The target is an ACT domain-containing protein from Pseudomonadota.

Target sequence: MHGRRSNPTAPTPPDAALCGSPVPVSDLQVLLRDMAPQRQPGRWRFVAAPSDGDLGACRPLAVFREPEGTTWLVDDHDARRLGVEDAPAHAWIMLGVYSDLQAVGLTAAVSSALAEAGIACNVVAALHHDHLFVPEADAGRALECLRRLGDDRR

Starting minibinder sequence: SLEEEFREVIEEAARLAREGRFREAAELANEFVEGLSEEDAKEFFERFYKEMYRVHLELKRRRRQ

Predicted structure:
Amino acid sequence: MHGRRSNPTAPTPPDAALCGSPVPVSDLQVLLRDMAPQRQPGRWRFVAAPSDGDLGACRPLAVFREPEGTTWLVDDHDARRLGVEDAPAHAWIMLGVYSDLQAVGLTAAVSSALAEAGIACNVVAALHHDHLFVPEADAGRALECLRRLGDDRR
Amino acid sequence: SLEEEFREVIEEAARLAREGRFREAAELANEFVEGLSEEDAKEFFERFYKEMYRVHLELKRRRRQ
Repeated sequence: MHGRRSNPTAPTPPDAALCGSPVPVSDLQVLLRDMAPQRQPGRWRFVAAPSDGDLGACRPLAVFREPEGTTWLVDDHDARRLGVEDAPAHAWIMLGVYSDLQAVGLTAAVSSALAEAGIACNVVAALHHDHLFVPEADAGRALECLRRLGDDRR
Repeated sequence: SLEEEFREVIEEAARLAREGRFREAAELANEFVEGLSEEDAKEFFERFYKEMYRVHLELKRRRRQ
């Protein structure tokens, strides 16, 4: 018996180098090949939800209930209405590929690439896509980093 | 018109996606929105992703056959 477990093997081999017949491309390799980061419009802030404020006029992109209170993810318009423009602004980058919540390794690959580039990233893996929120100043670098992750060469 | 441009770009992206050229479809959209106001880009992406999702479901159905 050995002290380490290396089973199952990850990642799935992506290789079409097995000569003679086509082999399937792994789901992760297909996702990485097809992935194109798509920067969405706006500037986005994680803020505390109002306790009794703007009931129904704001349209948070996301809502997360934490023990300290509810977090809202809001654009500039709503941040101004809520008086929270001091909160750090983020670019919203959506991965255009459908991950279907079952894709093994996509979020890890994307997060690792950004971390290696020194870019902070908040990830929301939603029903259809991974959504990335990076500091606004890093948006260009993040897009380039993610594009290269899908490329063979540039 | 802008409405006609939206329609044309989304139709081309859908054609690319049906051919399995998903990254090209996304890049076409990215290039197009660079020339739009924030509000127009928001509207464009909403329509674009609705169409891309329809194509995605169509392709999933064909794969199961």

Every structure and binding outcome here is a computed prediction, not a measurement.

The sequence containing E19->R/N30->D/H56->Y/E58->R is predicted to bind far more loosely than the starting design, with no reliable pose. Originally, binder N30 hydrogen-bonds to target Q38 and the backbone of P37, and binder H56 rests against target Y98. Positions 19 and 58 make no steady contact. Aspartate lacks asparagine's side-chain hydrogen-bond donor, a plausible cost, though the substitutions cannot be judged separately.

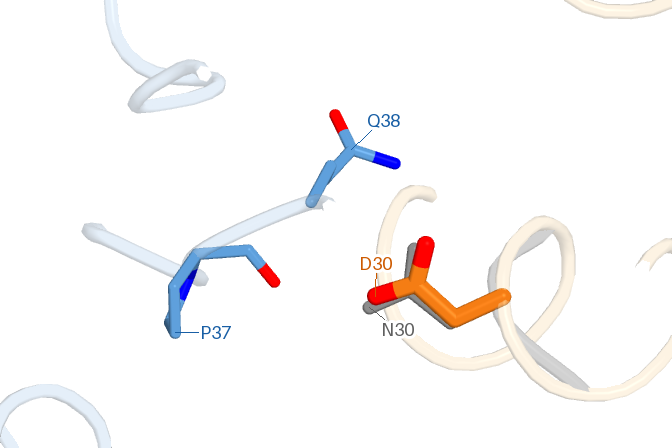
N30->D near target P37 and Q38, overlaid on the earlier pose, with the old side chain gray, the new one orange and target residues blue. Here and below, any dashes link polar atoms that lie close in one sampled model; a bond that most other predictions lack is treated as absent in the text.

Our model estimates that F45->L greatly diminishes binding, leaving no dependable pose. F45, in the binder's third helix, lies against target Q40 and P41. Leucine is also hydrophobic but is smaller and has no flat ring, so hydrophobicity alone seems insufficient here.

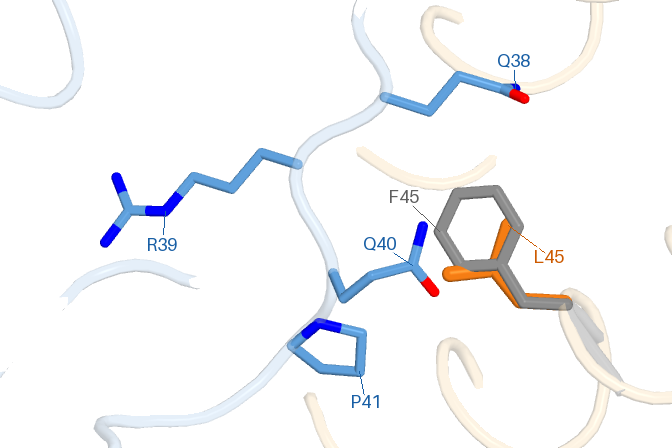
F45->L overlaid on the earlier pose, with target Q38 through P41.

Once F22->I/R23->F/Y53->F/K60->Q is introduced, the binder is predicted to become much weaker and cannot be placed with confidence. The trial removes the salt bridge from binder R23 to target D151, and the hydroxyl of binder Y53, which sits against target Y98 and H128. Binder F22 and K60 only graze the target. Losing the charge pair may matter, but this trial does not isolate it.

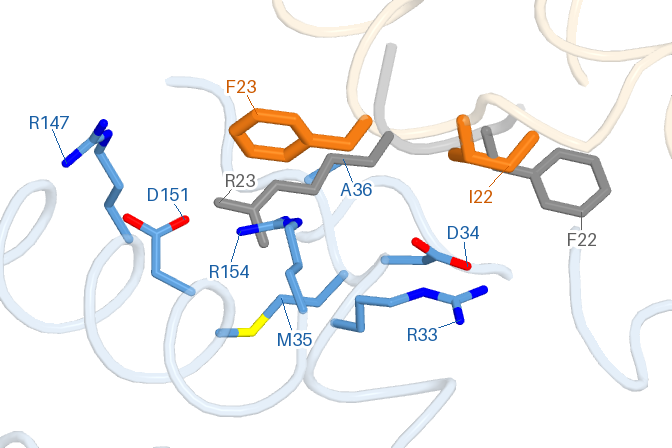
R23->F and F22->I among target residues including D34, R147 and D151.

Relative to the parent sequence, still the starting design, A26->G is predicted to bind better, and it is carried forward. In the second helix, position 26 stops packing against target Q38 but keeps its backbone hydrogen bond to it. Binder F45, E38 and Y49 gain packing on target Q38, P41 and H129, respectively. Removing the methyl group may let the surfaces settle closer together.

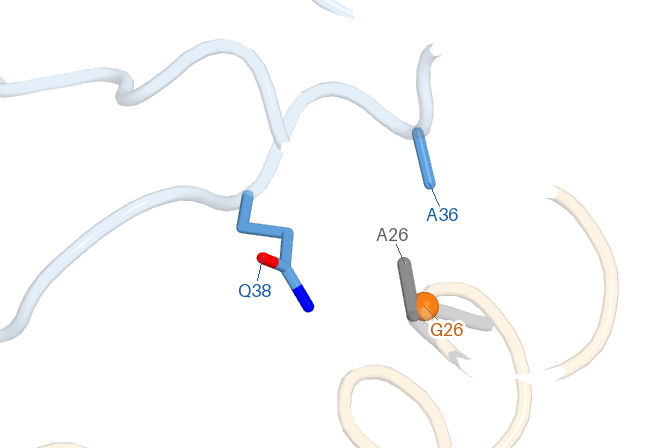
A26->G beside target A36 and Q38.

The sequence containing F45->A is expected to bind far more loosely, and no convincing pose emerges. The parent's ring covers target Q38, Q40 and P41, a span that a methyl group cannot reach. As with leucine, the likely problem is lost contact surface.

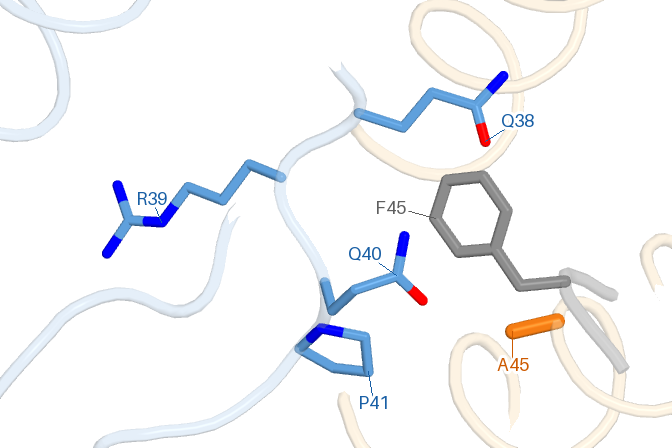
F45->A with target Q38 through P41.

Our model estimates that R23->W/K42->N/F45->E/Y53->L sharply diminishes binding and leaves the pose uncertain. The binder gives up its salt bridge to target D151, the lysine lying on target P41, and the rings at positions 45 and 53. The results with leucine and alanine make glutamate at 45 a suspect, though any of these substitutions could contribute.

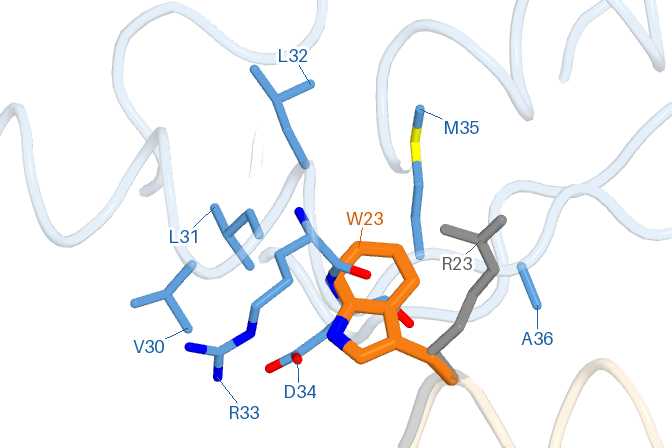
R23->W overlaid on the earlier pose, with target V30 through A36.

Once K42->R is introduced, the design is predicted to become a tighter binder, and it becomes the parent sequence. Binder K42 packs against target P41, whereas the arginine only brushes P41 and D75. A positive group near that aspartate could help, but no salt bridge appears, and the contacts do not explain the gain.

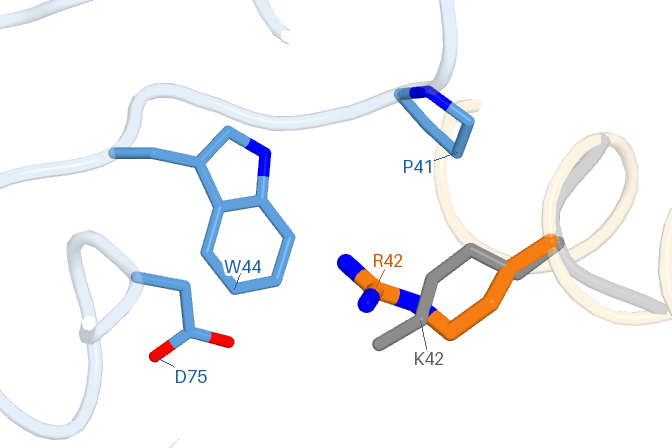
K42->R near target P41, W44 and D75.

Relative to the parent sequence, A29->Q/N30->M/Y49->V/H56->F is expected to bind far worse, with no trustworthy pose. Binder A29 lightly touches target Q38, N30 hydrogen-bonds to target P37 and Q38, Y49 hydrogen-bonds to target Q38 and Q40, and H56 lies on target Y98. Methionine and valine cannot supply those side-chain bonds, but no single cause can be assigned.

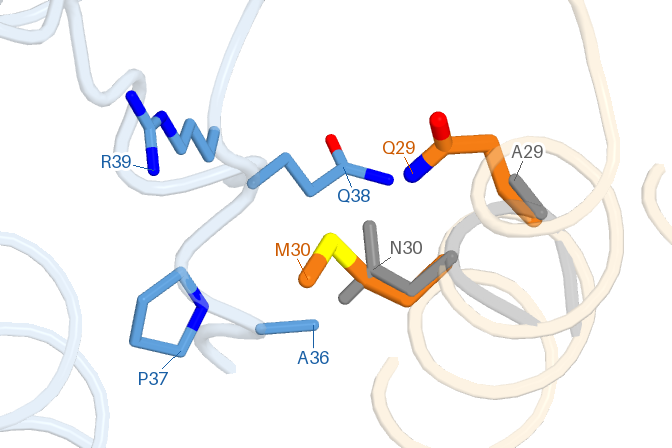
N30->M and A29->Q overlaid on the earlier pose, with target A36 through R39.

The sequence containing R18->L/F48->H/Y49->N is predicted to bind more tightly and replaces the parent. Binder position 18 stays clear of the target, and position 48 still just grazes target Q38. N49 gives up the tyrosine's hydrogen bonds and packing, only skimming target M94, Y98 and H129. Binder R23 and G26 lose backbone bonds too, while H56 gains packing on target L101. With so much lost, the contacts do not account for the improvement, but tyrosine at 49 is evidently dispensable here.

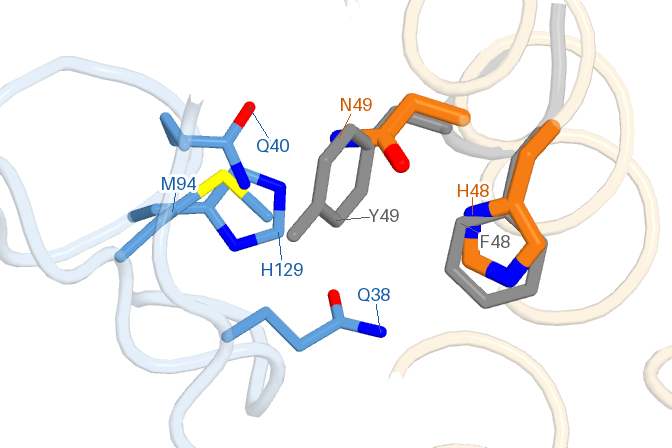
Y49->N and F48->H with target Q38, Q40, M94 and H129.

Our model estimates that Y53->L diminishes binding. Leucine keeps the backbone hydrogen bond to target Y98 and the packing on Y98 and H128, and binder M52 gains contact with Y98. These contacts do not explain the decline, though a flat ring may fit the target's aromatic side chains better than a branched one does.

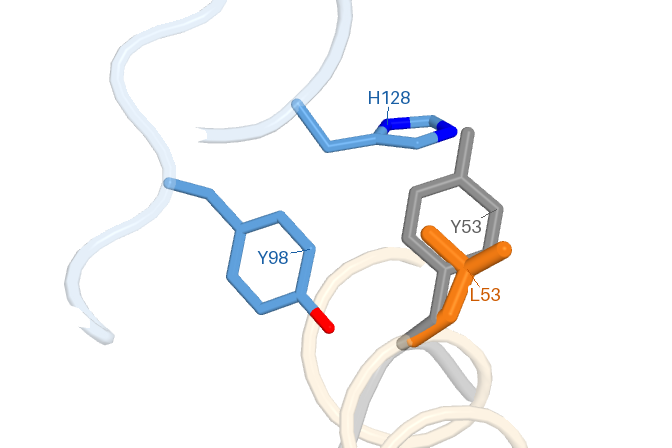
Y53->L beside target Y98 and H128.

Once M52->Q is introduced, the binder is expected to be neither appreciably tighter nor weaker, so the parent keeps methionine. Both side chains make only glancing contact with target Y98, which may be why the added polarity matters little.

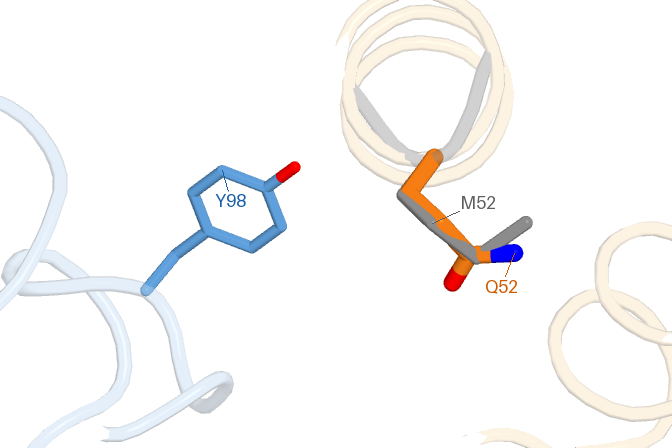
M52->Q beside target Y98.

Relative to the parent sequence, H56->K is predicted to bind worse. The histidine packs against target Y98 and L101 and hydrogen-bonds to D100. Lysine instead bonds to the backbone of target V97 and lies along Y98, S99 and D100. Binder F22 and R23 gain packing, but Y53 loses its hold on target Y98, and K60 loses its salt bridge to target D100. Histidine's compact polar ring seems better at preserving these neighboring interactions.

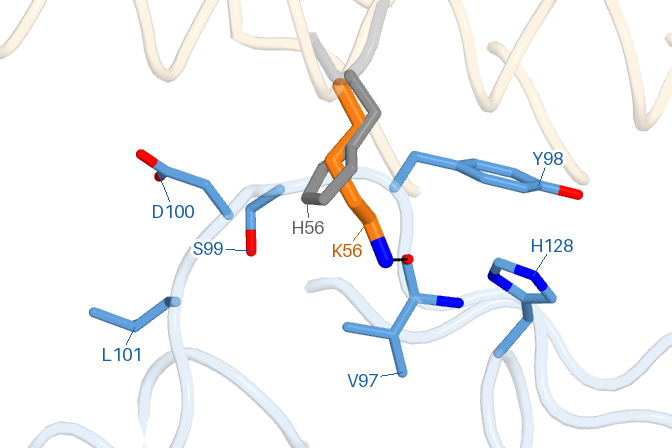
H56->K with target V97 through L101 and H128.

The sequence containing F22->L/N30->K/E38->G/H56->Y is predicted to bind far more loosely and finds no clear pose. Each substitution alters a contact: binder F22 with target D34, N30 with target P37 and Q38, E38 with target P41, and H56 with target Y98, D100 and L101. Glycine may also destabilize the third helix. As in earlier trials, N30 and H56 change together, so their effects remain entangled.

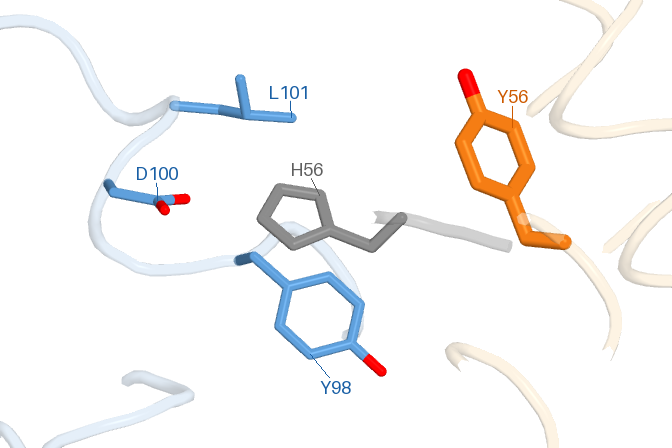
H56->Y overlaid on the earlier pose, with target Y98, D100 and L101.

Our model estimates that R63->K leaves binding essentially unchanged, and the parent stays. Near the binder's C-terminus, arginine only brushes target L101, while lysine keeps the charge and makes no steady contact. This light touch appears to contribute little.

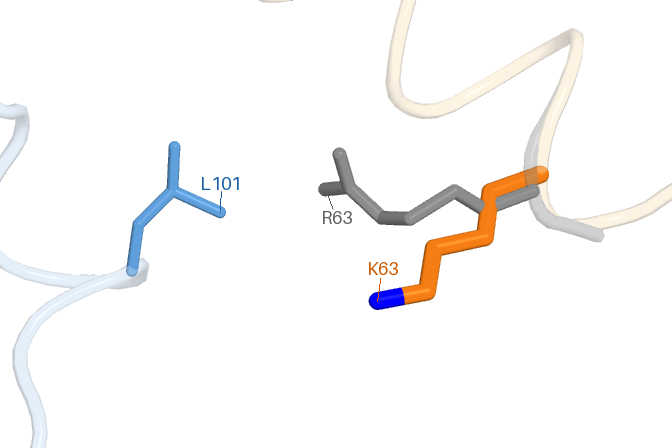
R63->K near target L101.

Once F45->L/H48->F/N49->Y/Y53->L is introduced, the binder is predicted to become much weaker, although it still adopts a pose. The restored Y49 packs against target M94, G96 and H129, while F48 makes no steady contact. Binder L45 loses target Q40, L53 loses target H128, and A41 leaves target P41. Each leucine is unfavorable in its own earlier trial, so together they plausibly outweigh the added contacts.

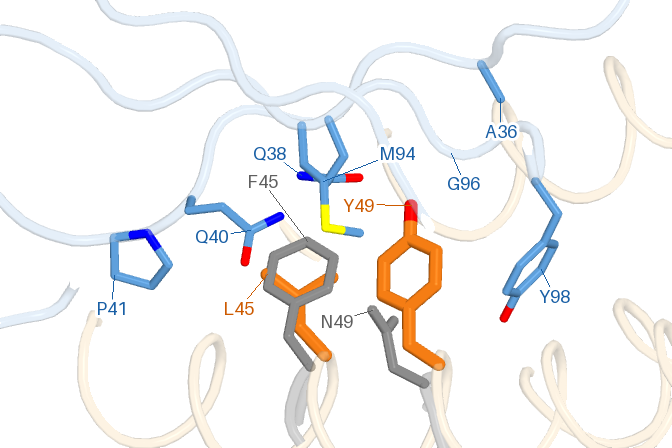
N49->Y and F45->L with target residues including Q38, Q40, P41, M94 and Y98.

Relative to the parent sequence, E27->W/A29->H/F45->Y is predicted to bind far worse, and its placement is unreliable. Binder E27 and A29 lie just within reach of target R147 and Q38, respectively, so larger side chains could crowd the interface. Tyrosine keeps the ring at 45 but adds a hydroxyl that may be hard to accommodate. The trial cannot distinguish these possibilities.

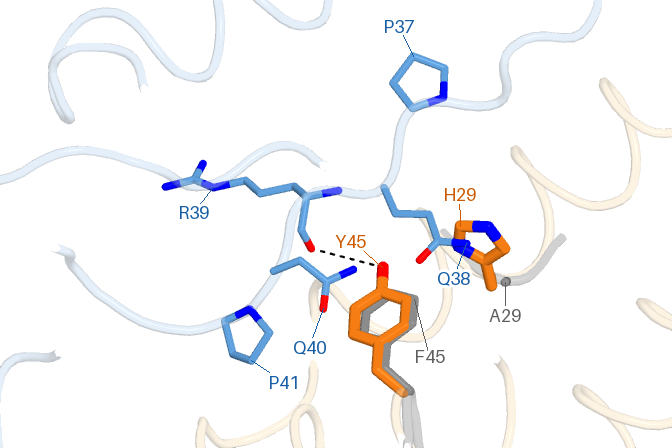
F45->Y and A29->H overlaid with target P37 through P41.

The sequence containing E5->R/F6->M/E38->D/F45->W is predicted to bind more tightly and is carried forward. Positions 5 and 6, in the first helix, stay off the interface, and binder D38 keeps the packing on target P41. W45 no longer packs on P41, but covers target Q38 and Q40 and hydrogen-bonds to the backbone of R39. Binder N49 gains a hydrogen bond to target Q38, while N30 stops packing against it. Tryptophan's broad ring and NH donor offer an attractive explanation, though it is never tested alone.

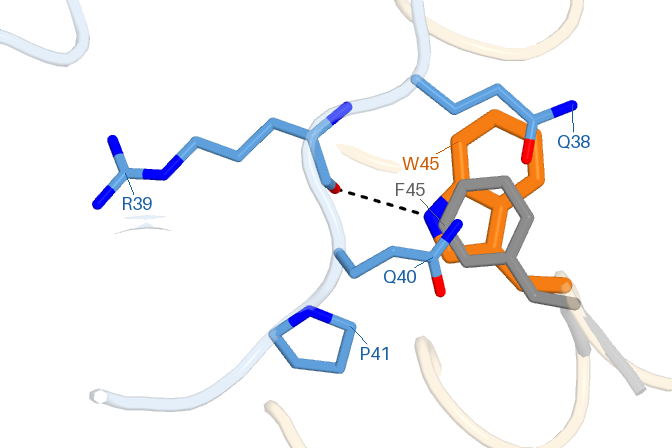
F45->W with target Q38 through P41.

This design is the best overall, with a confidently modelled interface and far better predicted binding than the start. It carries E5->R/F6->M/R18->L/A26->G/E38->D/K42->R/F45->W/F48->H/Y49->N.

Final sequence: SLEERMREVIEEAARLALEGRFREAGELANEFVEGLSDEDAREFWERHNKEMYRVHLELKRRRRQ

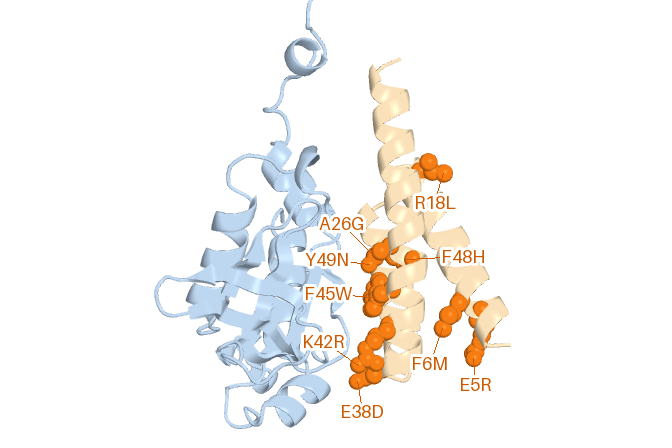
The final complex, with the target pale blue, the binder pale orange and side chains that differ from the start as orange spheres.

Along target P37 through P41, the predictions favor a large aromatic side chain at binder position 45, either phenylalanine or, in the best design, tryptophan. Around it, asparagines at 30 and 49 supply hydrogen bonds, and D38 and A41 rest on the target's proline. Glycine at 26 and arginine at 42 each improve predicted binding on their own.

At the target's Y98 loop, the predictions favor tyrosine at binder position 53 and histidine at 56, with K60 pairing with target D100. In the second helix, the best design keeps F22 against target D34 and R23 paired with target D151, although neither is tested alone.

The modelled results argue most directly against leucine or alanine at 45, leucine at 53 and lysine at 56. Replacing R23 or N30 also looks risky, but only on evidence from combined substitutions. Positions 52 and 63 tolerate the replacements tried, and additional contacts do not by themselves mean tighter predicted binding.